Q: The target is bacterial isopentenyl-diphosphate Delta-isomerase: MHNKVILVDKNDQQIGTMDKLSAHVENRLHRAFSIFIFNHTGELLLQQRAHDKYHSGGLWSNTCCSHPMPGELTIDAAHRRLQEEMGFDCPLQEQSSLTYRAELDNGLTENEFDHIFFGRYDGNPVVNTDEAIDWQWIATDTLLQSLKRQPESFTSWLKLIIKQNKLNF

The starting minibinder is: MRREIRKALEELERENEDVSAKEMFKLMRELIAELGYDFEDEPTFDVVEEVFMEFLRERRRRR

The two are predicted to dock like this:
């Protein structure tokens, strides 16, 4: 079950399920989510992806990204993965969504209907080292500056989400 | 199973450096079935995923 994703149409209506590897190989549109956690001073929590992740290993990303399992509500999956990857949970609110398509650094393609969740947390994470090798709190203006100076250090979906003005700081 | 998959993918790439990930994945699934494994079995899937993704990362570094 954890190996499968929910296939969707462009309106996020479930049309089937598929193992995640096949979905990426066949460029199938599937349901996903991205979590953005801010502290009380407005800094965003980033994770640095582990090097052996599916793709984009070693790059800096938003707080948490994953996909619901078949039969799992997207909000429930978001809470589950936040806990599993970053070692904490907090209230989450879905604010927006977007379709994300990109050629990945491993030669596969990603094609997701991505649900964007926001939350607040003032502690520090305890990352799962199988998922992330580092973390940091970053001020929004510093993040934008870093994206200009070293865009290759960040995941493509973080850059896309920011470019499309989906973040409401 | 890991060694057999790895060897097959290396041989396929040696024969055609431009072989697609889709073609490699198809070969891998056929080999798994020939070896008597079930791709839907979670331990089998985990090994296959690990080997395939590792191979793709190494291939990218070589190119």

A: All structures and binding outcomes here are computed predictions, with nothing measured in a lab.

Q: A quick check on the binder substitution F25→Q: is it a predicted gain, loss or wash?

A: A loss. F25, in the binder's second helix, rests against the target's L21, S22 and V25. With glutamine there, the binding pose becomes uncertain. A polar amide probably suits this largely hydrophobic patch poorly, and F25 stays.

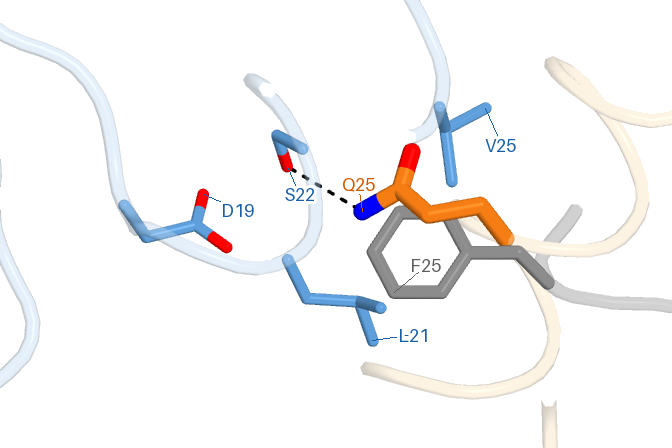
F25→Q near target D19, L21, S22 and V25, with the old side chain gray, the new one orange and target residues blue. Here and below, any dashes link polar atoms that lie close in one sampled model; the text goes by what most predictions agree on, which may be fewer bonds.

Q: Is the F45→Y variant predicted to bind more tightly than the best design so far?

A: Yes, much more tightly. F45, in the third helix, lies against target N3, D19 and L21. Tyrosine keeps that packing and adds a hydrogen bond to the L21 backbone. The new bond likely explains the gain, which comes even though binder R29 loses its hydrogen bond to target S22. Y45 is carried forward.

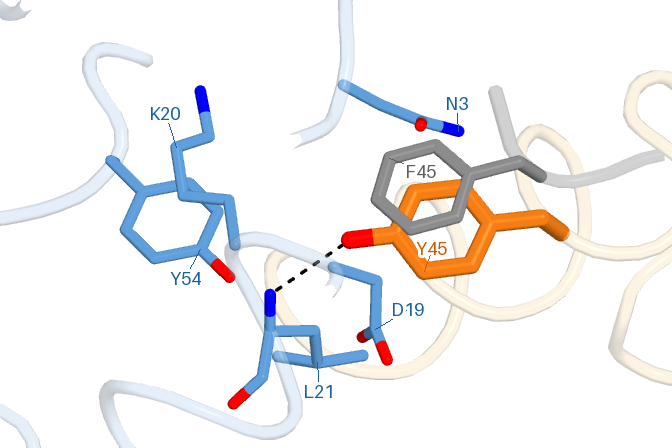
F45→Y among target N3, D19, K20, L21 and Y54.

Q: Would switching to the variant with D46→N and E49→K improve predicted binding?

A: No, it is a setback. Both sit in the third helix. D46 only grazes target N3, and asparagine finds no consistent partner. E49 contacts target L21 and Y54, while lysine keeps only Y54. The lost packing or the shift toward positive charge could be responsible, but the two substitutions cannot be separated. Neither is kept.

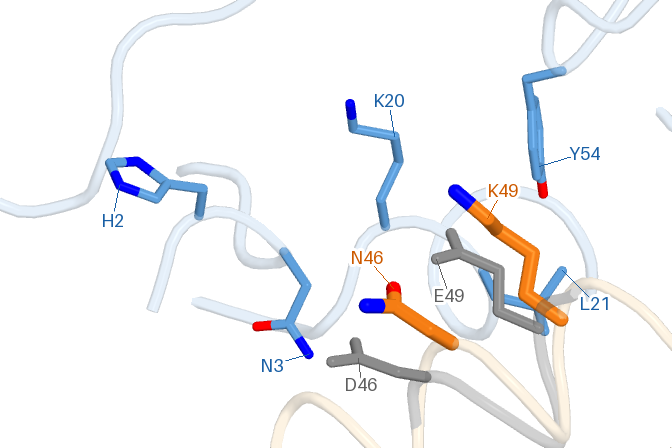
D46→N and E49→K near target H2, N3, K20, L21 and Y54.

Q: Would the variant with F39→S and Y45→D be expected to bind better or worse than the best design so far?

A: Far worse. F39, in the loop before the third helix, leans on target D19, while Y45 supplies its packing and backbone hydrogen bond. The variant has no reliable placement on the target. It removes both rings and may put a negative charge near D19, any of which could hurt.

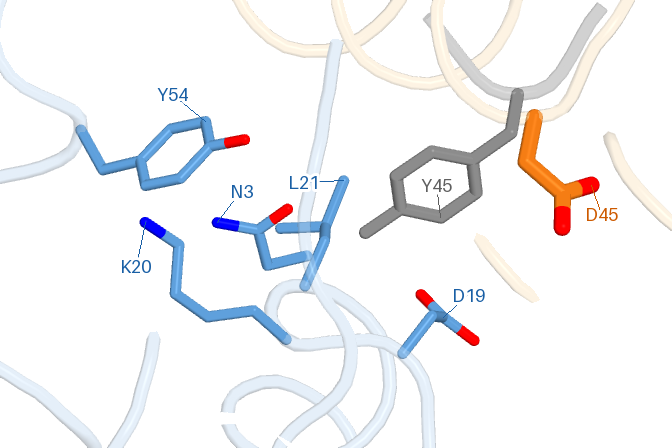
Y45→D beside target N3, D19, K20, L21 and Y54.

Q: In your view, is F39→N with E42→P a predicted gain or loss?

A: Seemingly a large loss. Beforehand, F39 touches target D19 and E42 touches target M1; afterward, the pose is in doubt. Asparagine offers less packing surface, and proline may alter the backbone early in the third helix, though neither can be singled out.

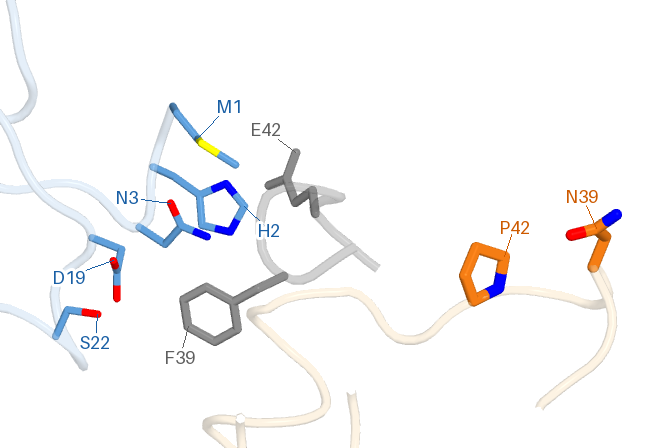
E42→P and F39→N laid onto the earlier design's pose, near target M1, H2, N3, D19 and S22.

Q: What about K22→I: gain, loss or wash in the predictions?

A: A loss. Lysine and isoleucine both pack against target V25 from the second helix, so the contacts do not explain the difference. K22 stays.

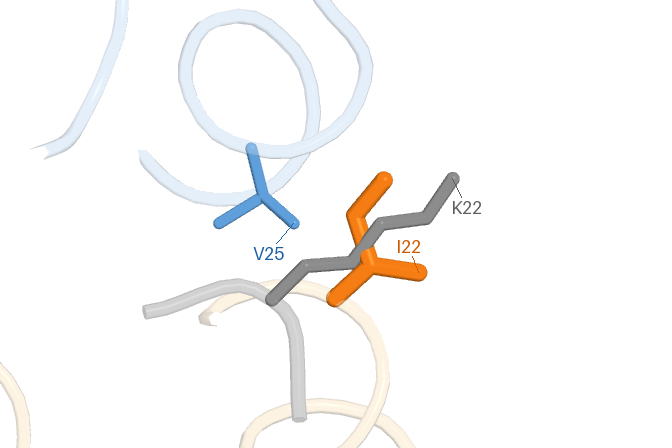
K22→I next to target V25.

Q: Does F25→L bind more tightly in the model than the best design so far?

A: No, about as tightly. Leucine covers target L21, S22 and V25, as phenylalanine does. Given the glutamine result, this suggests the position needs a hydrophobic side chain but not necessarily a ring. With no clear gain, F25 remains.

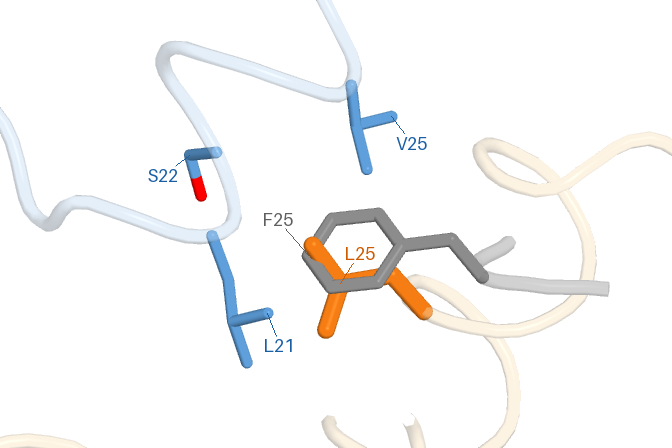
F25→L against target L21, S22 and V25.

Q: Would adopting F39→A and F52→M improve the predicted binding?

A: No, it is a major setback. F39 meets target D19, and F52, in the third helix, meets target L21 and V25. With a small alanine and a flexible methionine, the binder cannot be placed with confidence. The lost aromatic packing is a plausible cause, at either site or both.

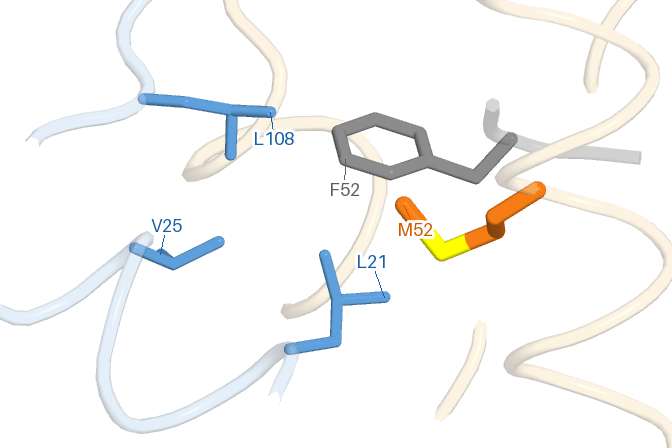
F52→M near target L21, V25 and L108.

Q: Is Y45→N expected to bind better or worse?

A: Far worse. Tyrosine spans target N3, D19 and L21 and bonds to the L21 backbone, whereas asparagine leaves no dependable pose. Asparagine can form hydrogen bonds too, so the ring's bulk and reach appear to be what it lacks.

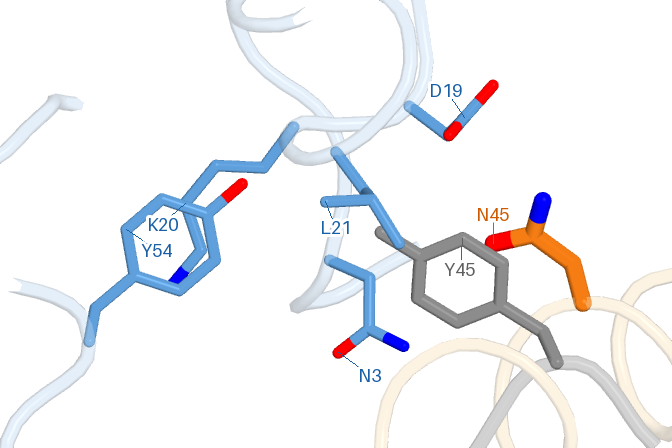
Y45→N among target N3, D19, K20, L21 and Y54.

Q: Do you read M53→Y with L56→Y as a predicted gain or loss?

A: Seemingly a large loss. In the third helix, M53 nestles against target Y54 and L108, and L56 also meets L108. With tyrosines at both, the arrangement of the complex is unresolved. The rings may crowd a surface suited to slimmer side chains, although one alone could be responsible.

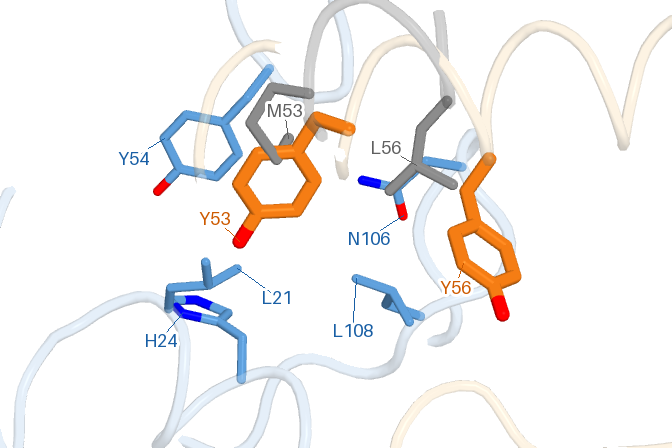
M53→Y and L56→Y near target L21, H24, Y54, N106 and L108.

Q: A quick check on K22→R with R57→N: predicted gain, loss or wash?

A: A gain. Arginine at 22 keeps the contact with target V25 and also reaches E26, whose negative charge should suit it. In the third helix, R57 touches target D52 and bonds to its backbone, while asparagine bonds to target N106 instead. Binder E42 loses contact with target M1. Either substitution could drive the gain, and both are carried forward.

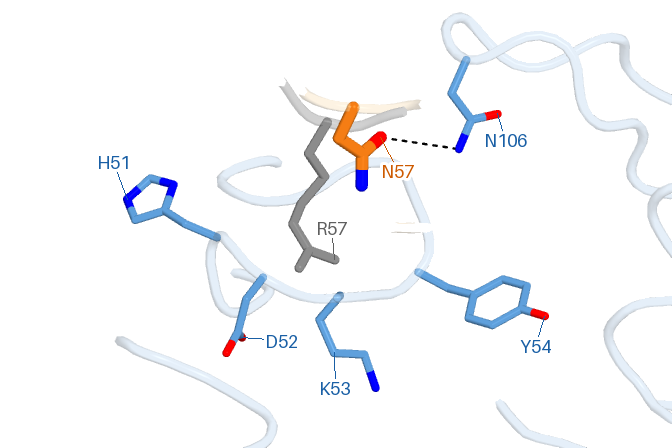
R57→N near target H51, D52, K53, Y54 and N106.

Q: Is L56→V predicted to bind more tightly than the best design so far?

A: No, much less tightly. Leucine reaches target L108, but the shorter valine merely brushes target N106. Binder F52 picks up a contact with L108, apparently without compensating. Leucine's length seems important, and valine is also less favorable in a helix.

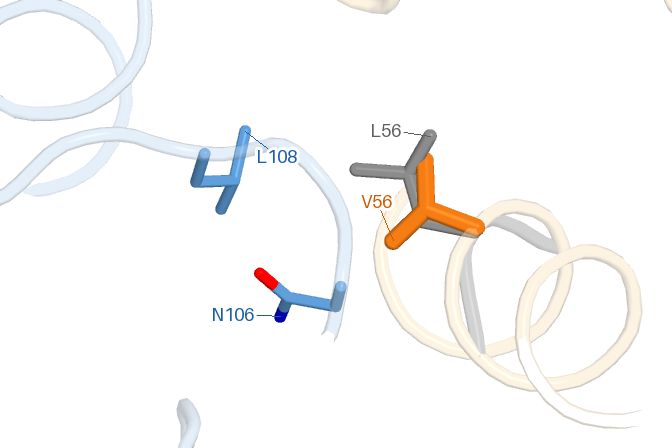
L56→V beside target N106 and L108.

Q: Would switching to M53→I improve binding in the model?

A: No, it is a lateral change. Methionine touches target Y54 and L108, and isoleucine only Y54. The L108 contact seems dispensable from this position, perhaps because binder L56 also covers it. M53 stays.

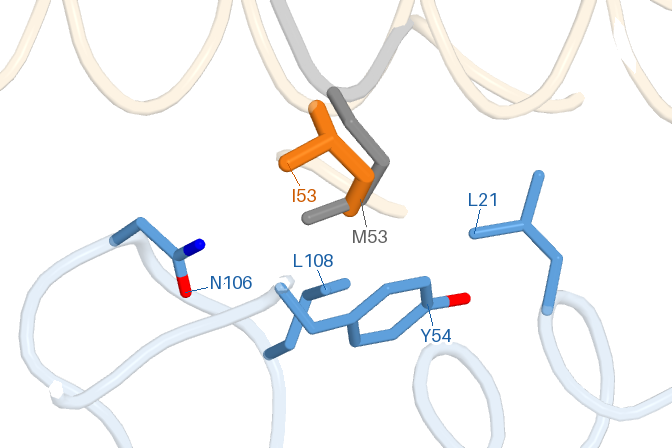
M53→I near target L21, Y54, N106 and L108.

Q: Would F39→W with R60→A be expected to bind better or worse than the best design so far?

A: Better. Tryptophan retains the loop's packing against target D19 and adds a hydrogen bond to it, which its ring NH allows. Late in the third helix, alanine gives up R60's salt bridge with target D105 but still touches D105 and N106. Binder D46 also gains a hydrogen bond to target H2. The credit cannot be divided, though the salt bridge is evidently not essential. Both substitutions are kept.

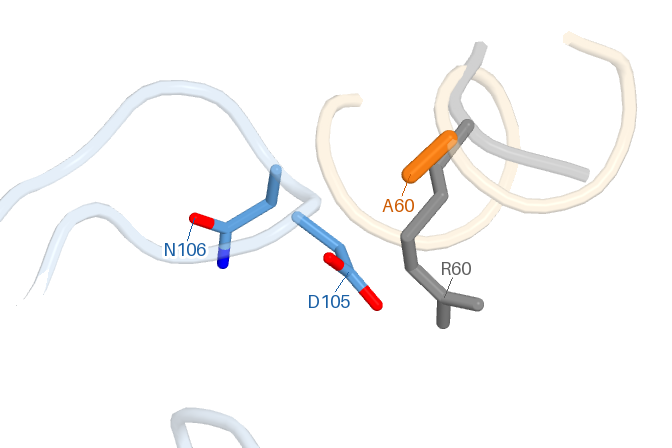
R60→A beside target D105 and N106.

Q: How do you read the prediction for A21→N with E42→D, gain or loss?

A: Seemingly a loss. In the second helix, A21 sits against target G107, while asparagine bonds to the target's N106 backbone instead. E42 hydrogen-bonds to target H2 and the M1 backbone, but the shorter aspartate holds only M1. Binder E49 also loses its hydrogen bond to target Y54, and A60 loses its packing. These losses may outweigh the new bond, with either substitution to blame.

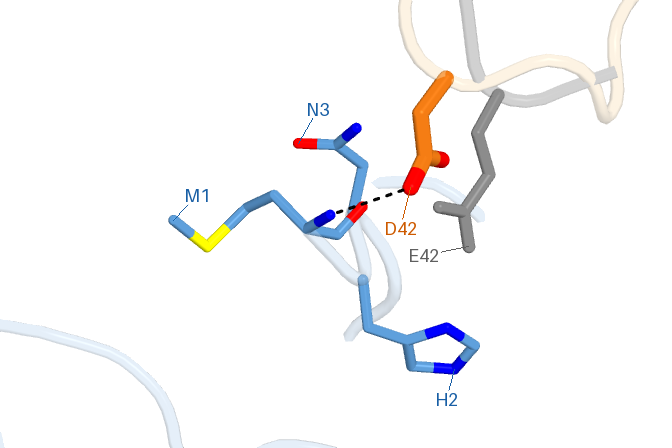
E42→D near target M1, H2 and N3.

Q: And E42→H alone: predicted gain, loss or wash?

A: A loss. Histidine still touches target H2 but makes neither of glutamate's hydrogen bonds. Binder D46 switches its bond from H2 to target N3, E40 loses its salt bridge with target K4, and N57 loses its bond to the target's Y54 backbone. Glutamate probably helps organize the polar network at the start of the target chain.

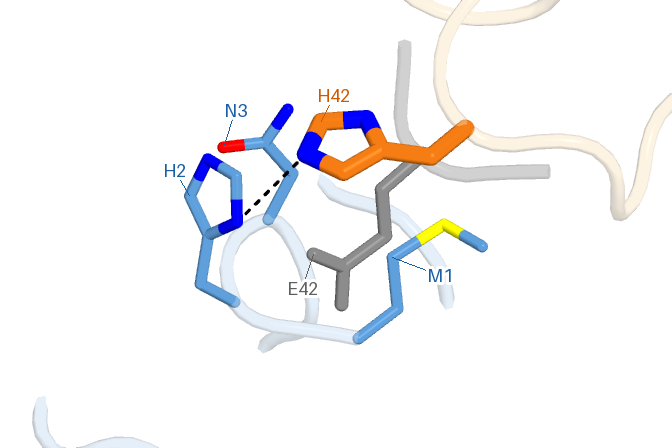
E42→H near target M1, H2 and N3.

Q: Is the variant with E42→M and E49→L predicted to bind more tightly than the best design so far?

A: No, far less tightly. Methionine packs against target M1 and H2, and leucine against target L21 and Y54, but the glutamates' hydrogen bonds are gone. So are the links from binder E40, Y45 and D46 to target K4, the K20 backbone and H2, respectively. Packing alone seems a poor replacement, although the individual effects are unknown.

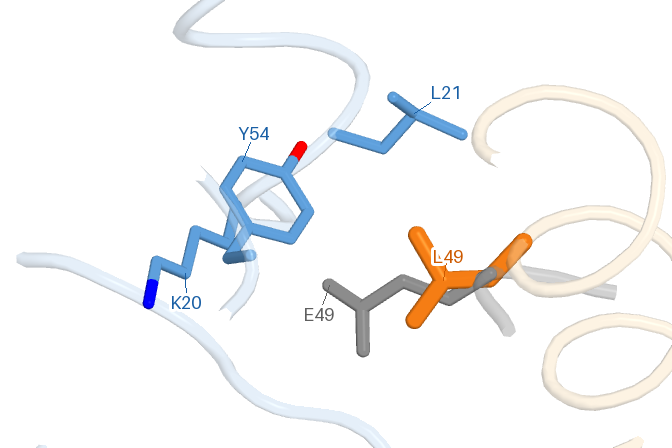
E49→L near target K20, L21 and Y54.

Q: Which design comes out best overall?

A: The one carrying K22→R, F39→W, F45→Y, R57→N and R60→A. It has a confidently modelled interface and is predicted to bind far better than the start.

Its sequence is: MRREIRKALEELERENEDVSAREMFKLMRELIAELGYDWEDEPTYDVVEEVFMEFLNERARRR

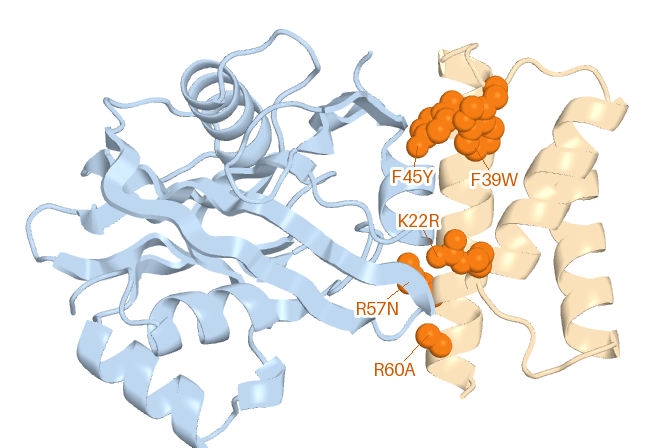
The final complex, with the target pale blue, the binder pale orange and side chains that differ from the start as orange spheres.

Q: What does this target want from a binder?

A: The predictions favor hydrophobic packing bordered by hydrogen bonds. The clearest preference is tyrosine at binder position 45, covering target N3, D19 and L21 and bonding to the nearby backbone. Phenylalanine or leucine at 25, with F52, covers the area around target L21. Methionine or isoleucine at 53 meets target Y54, and leucine at 56 reaches target L108.

Among the polar contacts, glutamate at 42 suits target M1 and H2, supported by binder E40 and D46. Binder W39, E49, R22, N57 and A60 are also favored, but only on evidence from paired substitutions.

The predictions argue against glutamine at 25, asparagine at 45, valine at 56, isoleucine at 22 and histidine at 42. Less directly, they discourage small residues at 39, tyrosines at both 53 and 56, and hydrophobic replacements for both E42 and E49.